Side-chain replacements in a minibinder against the bS18 acetyltransferase

The target is [ribosomal protein bS18]-alanine N-acetyltransferase from Enterobacterales.

Target sequence: MTAPLAAFAITQVVLDEATLFNIAVDPAFQRRGLGRELLTHLIRELETRDVFTLWLEVRASNVAAIALYESLGFNEATIRRNYYPTAEGREDAIIMALPIG

Starting binder sequence: HKKIIMFQVTKEELKELLKEGAKELYGEVSDEDVEKIFENVKKDENSPNAEEVFKITFEALRNKAKKIEGEDLTLTKFPPGTITNYALQIQ

Computed backbone of the complex, before any changes:
Amino acid sequence: MTAPLAAFAITQVVLDEATLFNIAVDPAFQRRGLGRELLTHLIRELETRDVFTLWLEVRASNVAAIALYESLGFNEATIRRNYYPTAEGREDAIIMALPIG
Amino acid sequence: HKKIIMFQVTKEELKELLKEGAKELYGEVSDEDVEKIFENVKKDENSPNAEEVFKITFEALRNKAKKIEGEDLTLTKFPPGTITNYALQIQ
Repeated sequence: MTAPLAAFAITQVVLDEATLFNIAVDPAFQRRGLGRELLTHLIRELETRDVFTLWLEVRASNVAAIALYESLGFNEATIRRNYYPTAEGREDAIIMALPIG
Repeated sequence: HKKIIMFQVTKEELKELLKEGAKELYGEVSDEDVEKIFENVKKDENSPNAEEVFKITFEALRNKAKKIEGEDLTLTKFPPGTITNYALQIQ
């Protein structure tokens, strides 16, 4: 019997920087802090690899994700205007960075 | 009760995992379809195919985790620039 998979994250490390491509929690396991827990684990792992910055992109409208990222120490670095499509047009992407170490 | 499985893959290996996951869910999958899935693996929960990409990615990672269950997952001997995948299991 295989234990259920609850969440995943996908990253790429290039030199001393990493990019979080995706982090997702199975809807059946949401609201249990698993996204935060997985991201905290990832950050610790990147520190052991001498990665100094973790980057991500997030829709400006995704207030919950931005709040989570800010609570972990991410800061807004820049905005890519009109990057993401929406039903009525486009919206900005916020590029966030976390200094590690 | 919680276990984090970490594994590193090349871009081509991730594409193969996504192909396997898509086959499990939908049957036949063209190489063109796999390329589209790979291009959309980056999170965008509001894109028109976001739910499909999530399901395929989830199945791909679940299948890989099954294959490596019982191996020492702390060994990270891949070159820099590889893609690191984390799968969290709950019992």

All structures and outcomes here are computed predictions, and none has been checked by experiment.

The first step makes the replacements M6T/D44S in the binder. M6, on strand 1, rests against target E45, while loop residue D44 forms a salt bridge with target R59 and touches Y84. For this variant, the predicted strength of binding grows, and both replacements are kept. T6 only grazes target H41, S44 meets target N22, and binder N46 gains a hydrogen bond to target R59 and contact with Y84. The smaller serine may let the loop settle better, though its effect is not isolated.

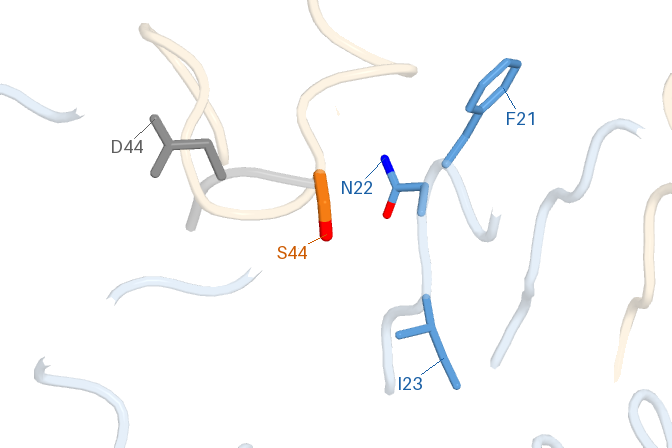
D44S near target F21, N22 and I23, with the old side chain gray, the new one orange and target residues blue. The close-ups each come from a single predicted structure, whose polar contacts are dashed; the text follows the consensus of the predictions, so the two can differ.

Next comes N46Y/L88S. Loop residue N46 hydrogen-bonds to target R59 and Y84, and L88, on strand 2, lies against target A7, L34 and L38. The predicted effect on binding is strongly detrimental, and the pair is dropped. The binder can no longer be placed reliably. Either crowding a polar site with tyrosine or removing leucine from a hydrophobic one could be responsible.

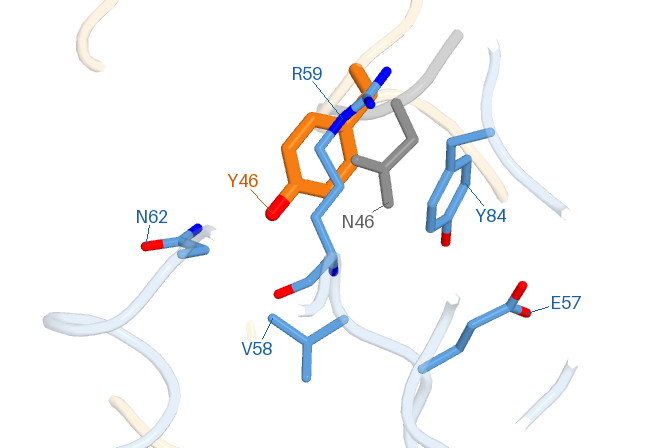
N46Y with target E57, R59 and Y84.

T57N/K66S alters helix 3, where T57 touches target F8 and K66 just reaches target T2. Against the best design so far, the variant is predicted to be far worse and is set aside. N57 still meets target F8, S66 has no stable partner, and binder N46 loses its hydrogen bond to target R59. A polar amide may suit the aromatic ring less well than threonine, with its methyl group.

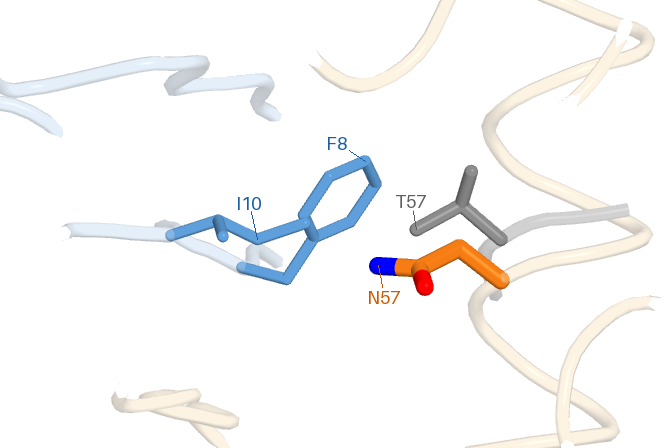
T57N beside target F8 and I10.

In N46K/P80I/N85Y, the asparagine bonded to target R59 and Y84 changes along with loop residue P80, near target V13, and strand 2 residue N85, near target A9 and I10. The computed consequence for complex formation is a large loss, so none is kept. I80 reaches target V14 and L15, and Y85 meets target I10, but K46 merely leans on target Y84. The lost hydrogen bonds plausibly outweigh the added hydrophobic contact.

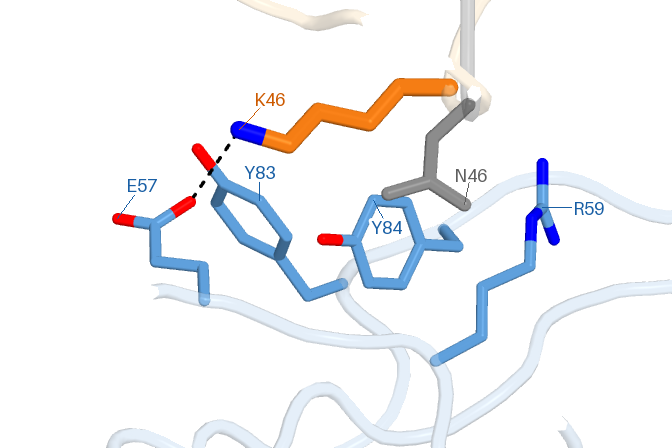
N46K among target E57, R59, Y83 and Y84.

A65L/Q91N changes a helix 3 alanine with no stable target contact and the terminal glutamine, which brushes target A3. In short, better binding is predicted, and both are carried forward. L65 now reaches target L5, N91 remains peripheral, and binder Q89 gains a hydrogen bond to the backbone of target A3. The longer hydrophobic side chain may help hold the target's N-terminal segment, although the two replacements are not separated.

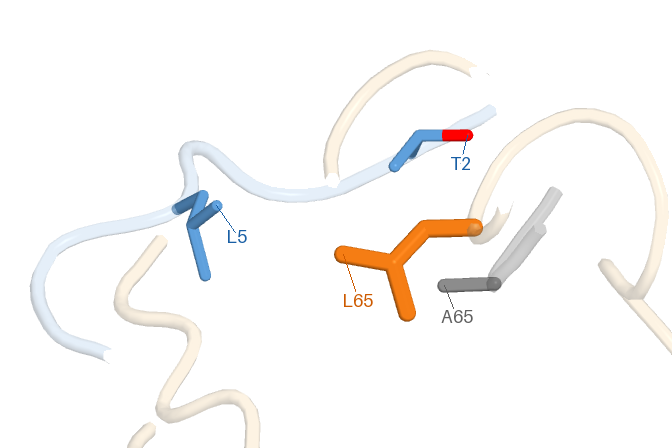
A65L with target T2 and L5.

The next step is R62L/N91F. R62, on helix 3, touches target L5 and forms a salt bridge with D26, while N91 skims target A3. Predicted binding strength shrinks sharply, and the variant is discarded. No dependable arrangement of the complex emerges. Leucine cannot pair with an aspartate, which is a likely cost, but the terminal phenylalanine may also contribute.

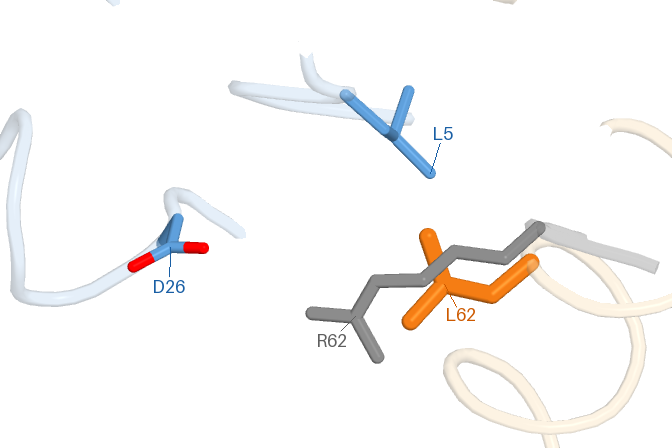
R62L beside target L5 and D26.

K43M/F58Y/I90E spans three elements. K43, on helix 2, grazes target F21; F58, on helix 3, nestles between target residues 5 to 8 and 24 to 26; and I90, on strand 2, contacts target A6, F29 and L34. The modelled effect on binding is severely detrimental, and all are dropped. With the binder's placement uncertain, one can only infer that a hydroxyl or a charge is unwelcome in these largely nonpolar sites.

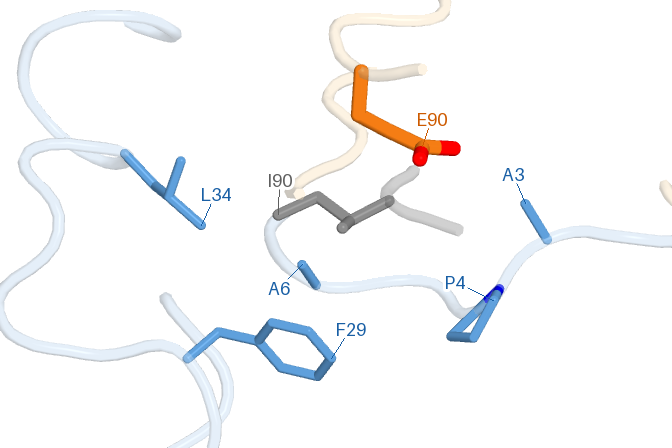
I90E with target P4, A6, F29 and L34.

I4L/G81K replaces a strand 1 isoleucine lying on target L38 and H41, and a loop glycine whose backbone bonds to target Q12 and V13. Compared with the best design so far, predicted binding is worse, and neither stays. L4 retains only target H41, K81 makes no lasting contact, and the backbone bond to target V13 passes to binder T82. The loop may need glycine's flexibility, though looser packing against the target helix could also matter.

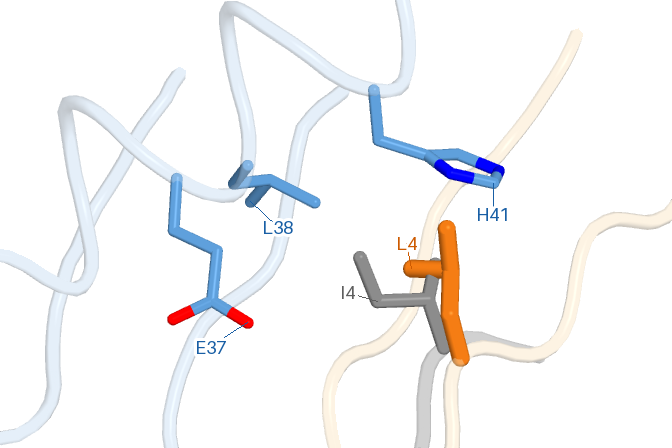
I4L against target E37, L38 and H41.

K2R/F58D changes K2, the strand 1 lysine that forms a salt bridge with target E37, and the phenylalanine lodged among target L5, F8, A24, D26 and their neighbors. In brief, far worse binding is predicted, and neither replacement is carried forward. The position of the binder on the target becomes unclear, so its new contacts cannot be described. Arginine preserves the positive charge, which makes the aspartate the likelier cause: it removes a well-packed ring and would put an acid close to target D26.

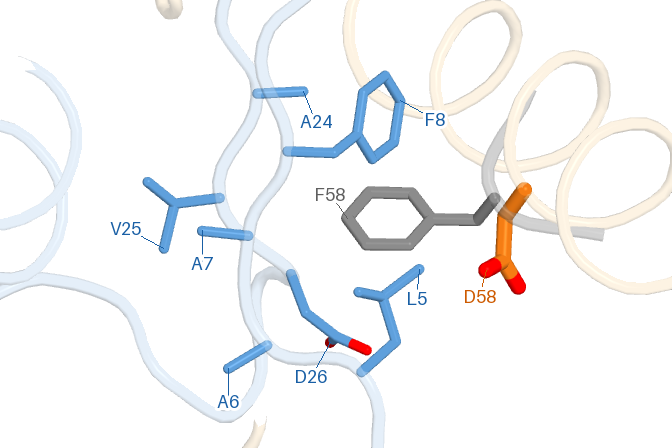
F58D among target L5, F8, A24 and D26.

K2L/G81F changes the same lysine, paired with target E37, together with the glycine bonded to target Q12 and V13. The result is a large predicted loss in complex formation, and the pair is rejected. L2 touches target L34 instead, F81 finds no steady partner, and binder I4 and Y86 lose some packing. The loss of a polar partner for target E37 and the disturbed loop are both plausible causes.

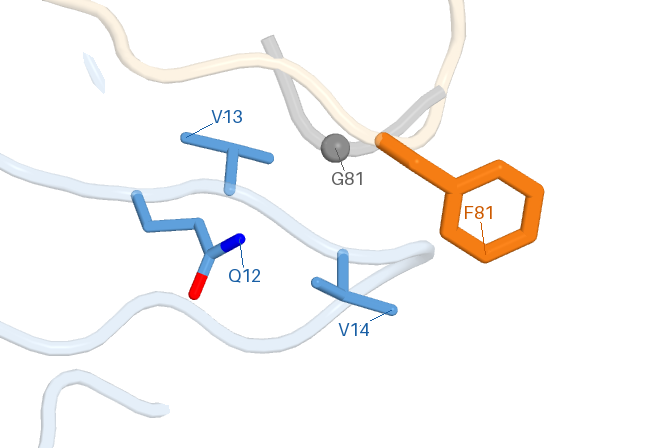
G81F near target Q12, V13 and V14.

In S44G/N85I, the old serine hydrogen-bonds to target N22 and the old asparagine lightly touches target A9 and I10. Put briefly, binding is expected to improve, and this becomes the best design so far. G44 makes little contact, but I85 settles on target I10 and binder N46 gains a hydrogen bond to the backbone of target E57. Isoleucine suits a strand with a hydrophobic neighbor, and glycine may free the loop to adjust.

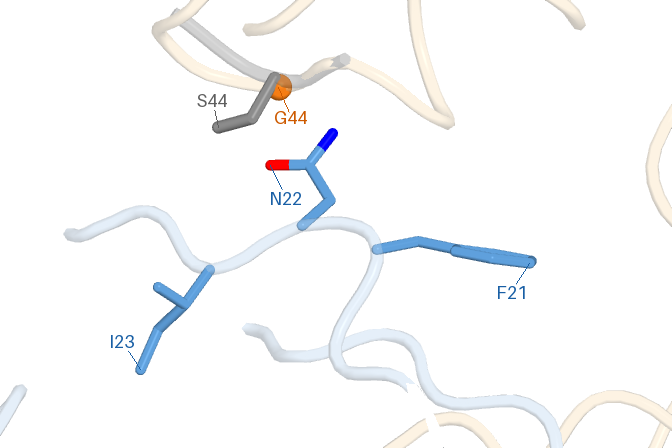
S44G beside target F21, N22 and I23.

E45W/L88W places tryptophans at a loop position that hydrogen-bonds to target N62 and a strand position that contacts target A7 and L34. Computed binding strength falls, and neither is retained. W45 bonds to the backbone of target I23, while W88 keeps the strand pairing and spreads onto target E37 and L38. Binder K2 loses its packing against target E37, suggesting that the large ring crowds it.

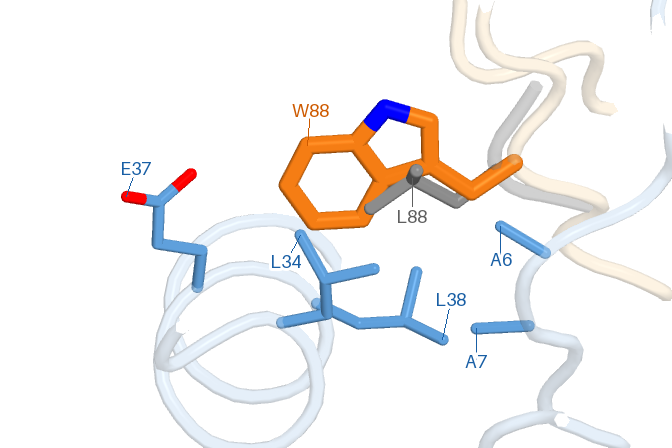
L88W against target A7, L34, E37 and L38.

F54R/A87V follows. F54, on helix 3, rests on target A24, and A87, on strand 2, sits at the fringe of target L5, A7 and F8. The predicted effect on binding is neutral, so the best design so far stands. R54 contacts target A24 and P27, and V87 meets target L5. Position 54 apparently does not require an aromatic ring.

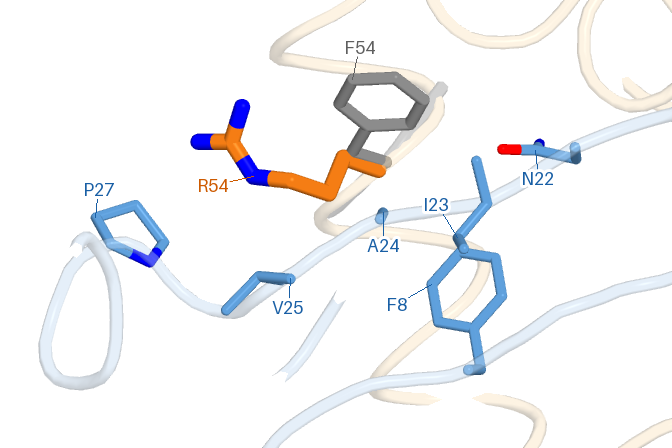
F54R with target F8, A24 and P27.

V41W/F58Y/L88Y enlarges V41, whose helix 2 backbone bonds to target N22, along with F58 in its pocket around target F8 and A24, and L88 beside target A7 and L34. Relative to the best design so far, modelled binding is far worse, and the set is dropped. W41 reaches target I10 and F21, and Y88 hydrogen-bonds to target E37. However, Y58 retains only target L5, and binder R62 loses its salt bridge. The pocket probably cannot accommodate the added hydroxyl.

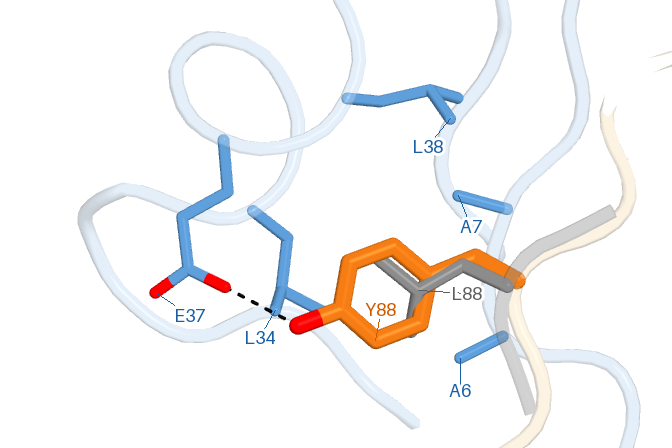
L88Y with target A7, L34, E37 and L38.

T57A/A87F shortens the threonine touching target F8 and enlarges the alanine near target L5. Complex formation suffers a large computed loss, and neither is kept. F87 meets target L5, but A57 leaves target F8, and binder F58 loses target A6. As with T57N, poorer cover for the target's ring may be the cause, though F87 could also displace its neighbors.

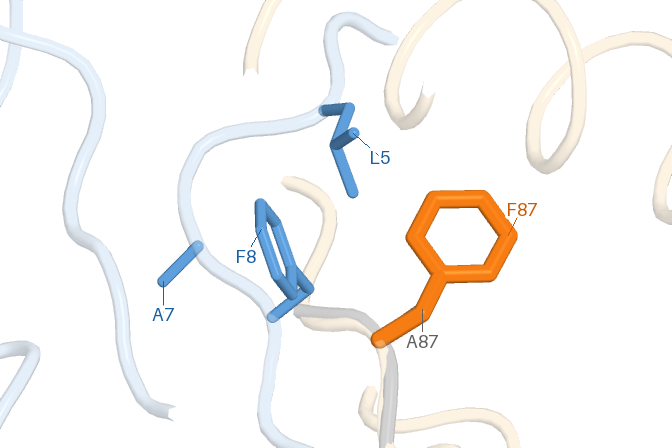
A87F near target L5, A7 and F8.

V41I/F54S changes the valine bonded through its backbone to target N22 and the phenylalanine on target A24. The prediction amounts to little or no change in binding, and the pair is not adopted. I41 keeps the bond and adds contact with target I10, whereas S54 hardly reaches the target. Either both changes are minor or they offset each other.

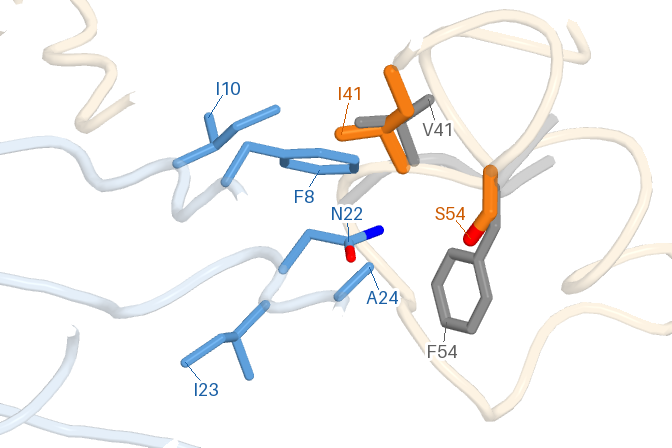
V41I and F54S with target I10, N22 and A24.

K2N/L75G replaces the lysine paired with target E37 and a loop leucine lying against target E45. Predicted binding strength persists at about the same level, and neither is carried forward. N2 hydrogen-bonds to target E37, while G75 loses touch with the target. A neutral polar partner may therefore be able to stand in for the salt bridge.

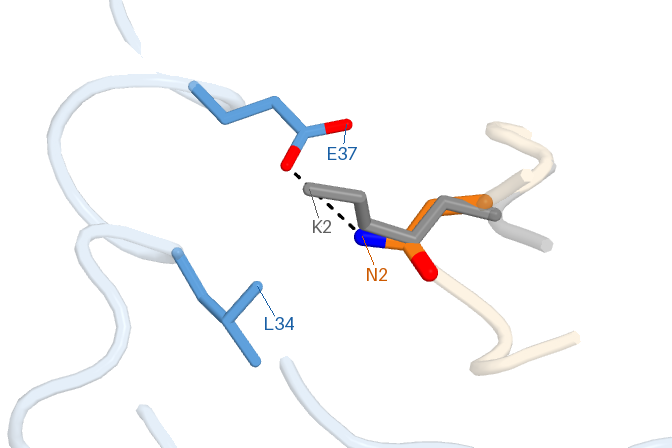
K2N beside target L34 and E37.

In S47M/F54Y/I90Y, loop residue S47 brushes target R59, F54 touches target A24, and I90 contacts target A6, F29 and L34. The computed effect on binding is neutral, leaving the best design so far in place. M47 stays marginal, Y54 extends to target D26 and P27, and Y90 lies against target F29 and R32 with its backbone bond intact. The strand's end seems to have room for a ring without profiting from it.

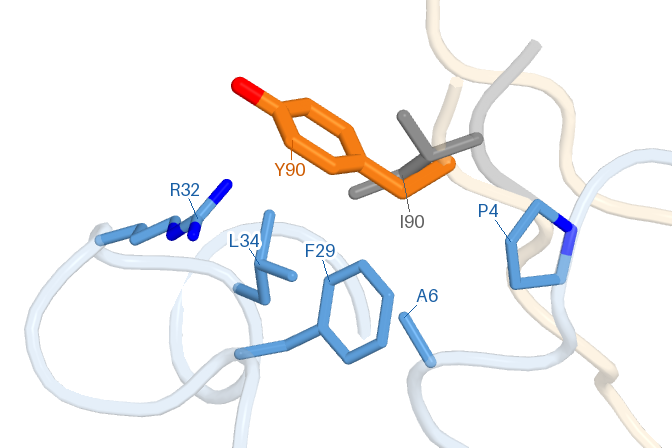
I90Y among target P4, F29, R32 and L34.

T6M/F54S/T82K changes T6, which grazes target H41, F54 on target A24, and loop residue T82, loosely beside target T11, Q12 and V13. Set against the best design so far, predicted binding is better, and all three are kept. M6, the starting residue, again rests on target E45, while S54 and K82 make little contact. Binder F78 gains target V13 and L46, and the backbone of binder L75 bonds to target R49, although binder G81 loses its bond to target Q12. Since F54S earlier appears in a neutral variant, the methionine or the rearranged loop is the likelier source of the gain.

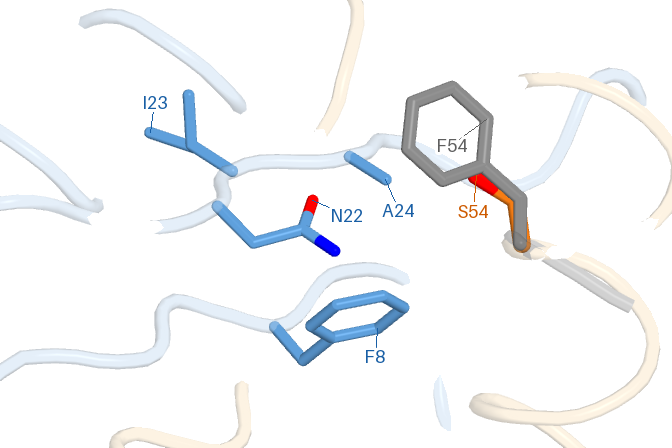
F54S near target F8, N22 and A24.

The best design overall has this sequence: HKKIIMFQVTKEELKELLKEGAKELYGEVSDEDVEKIFENVKKGENSPNAEEVSKITFEALRNKLKKIEGEDLTLTKFPPGKITIYALQIN

It differs from the start by D44G/F54S/A65L/T82K/N85I/Q91N and is predicted to bind far better, with a confidently modelled interface.

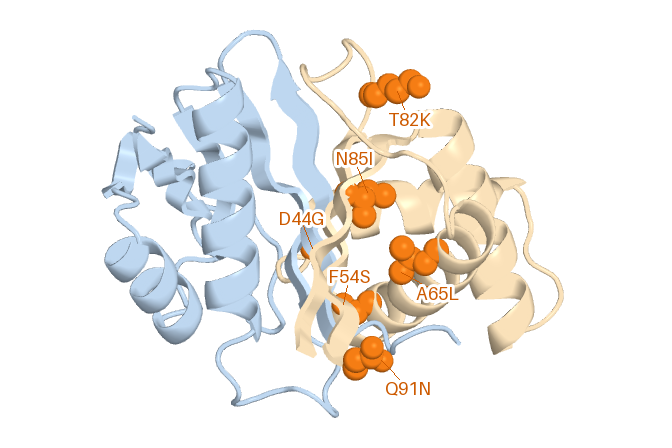
The final complex, with the target pale blue, the binder pale orange and side chains that differ from the start as orange spheres.

The predictions favor a binder whose strand 2 pairs with the target backbone through T84, Y86, L88 and I90, and lays hydrophobic side chains against target F29, L34, L38 and L42. On binder helix 3, they favor phenylalanine at 58, threonine at 57 beside target F8, arginine at 62 opposite target D26, and leucine at 65 on target L5. Elsewhere in the binder, the preferred pattern is a hydrogen-bonding asparagine at 46, a small residue at 44, isoleucines at 4 and 85, and a polar partner for target E37 at 2. Position 54 is permissive.

Because the replacements come in groups, each preference remains an inference. With that caution, the predictions argue against tyrosine or aspartate at binder position 58, serine or large rings at 88, an acid at 90, and bulky residues at 46 or 81.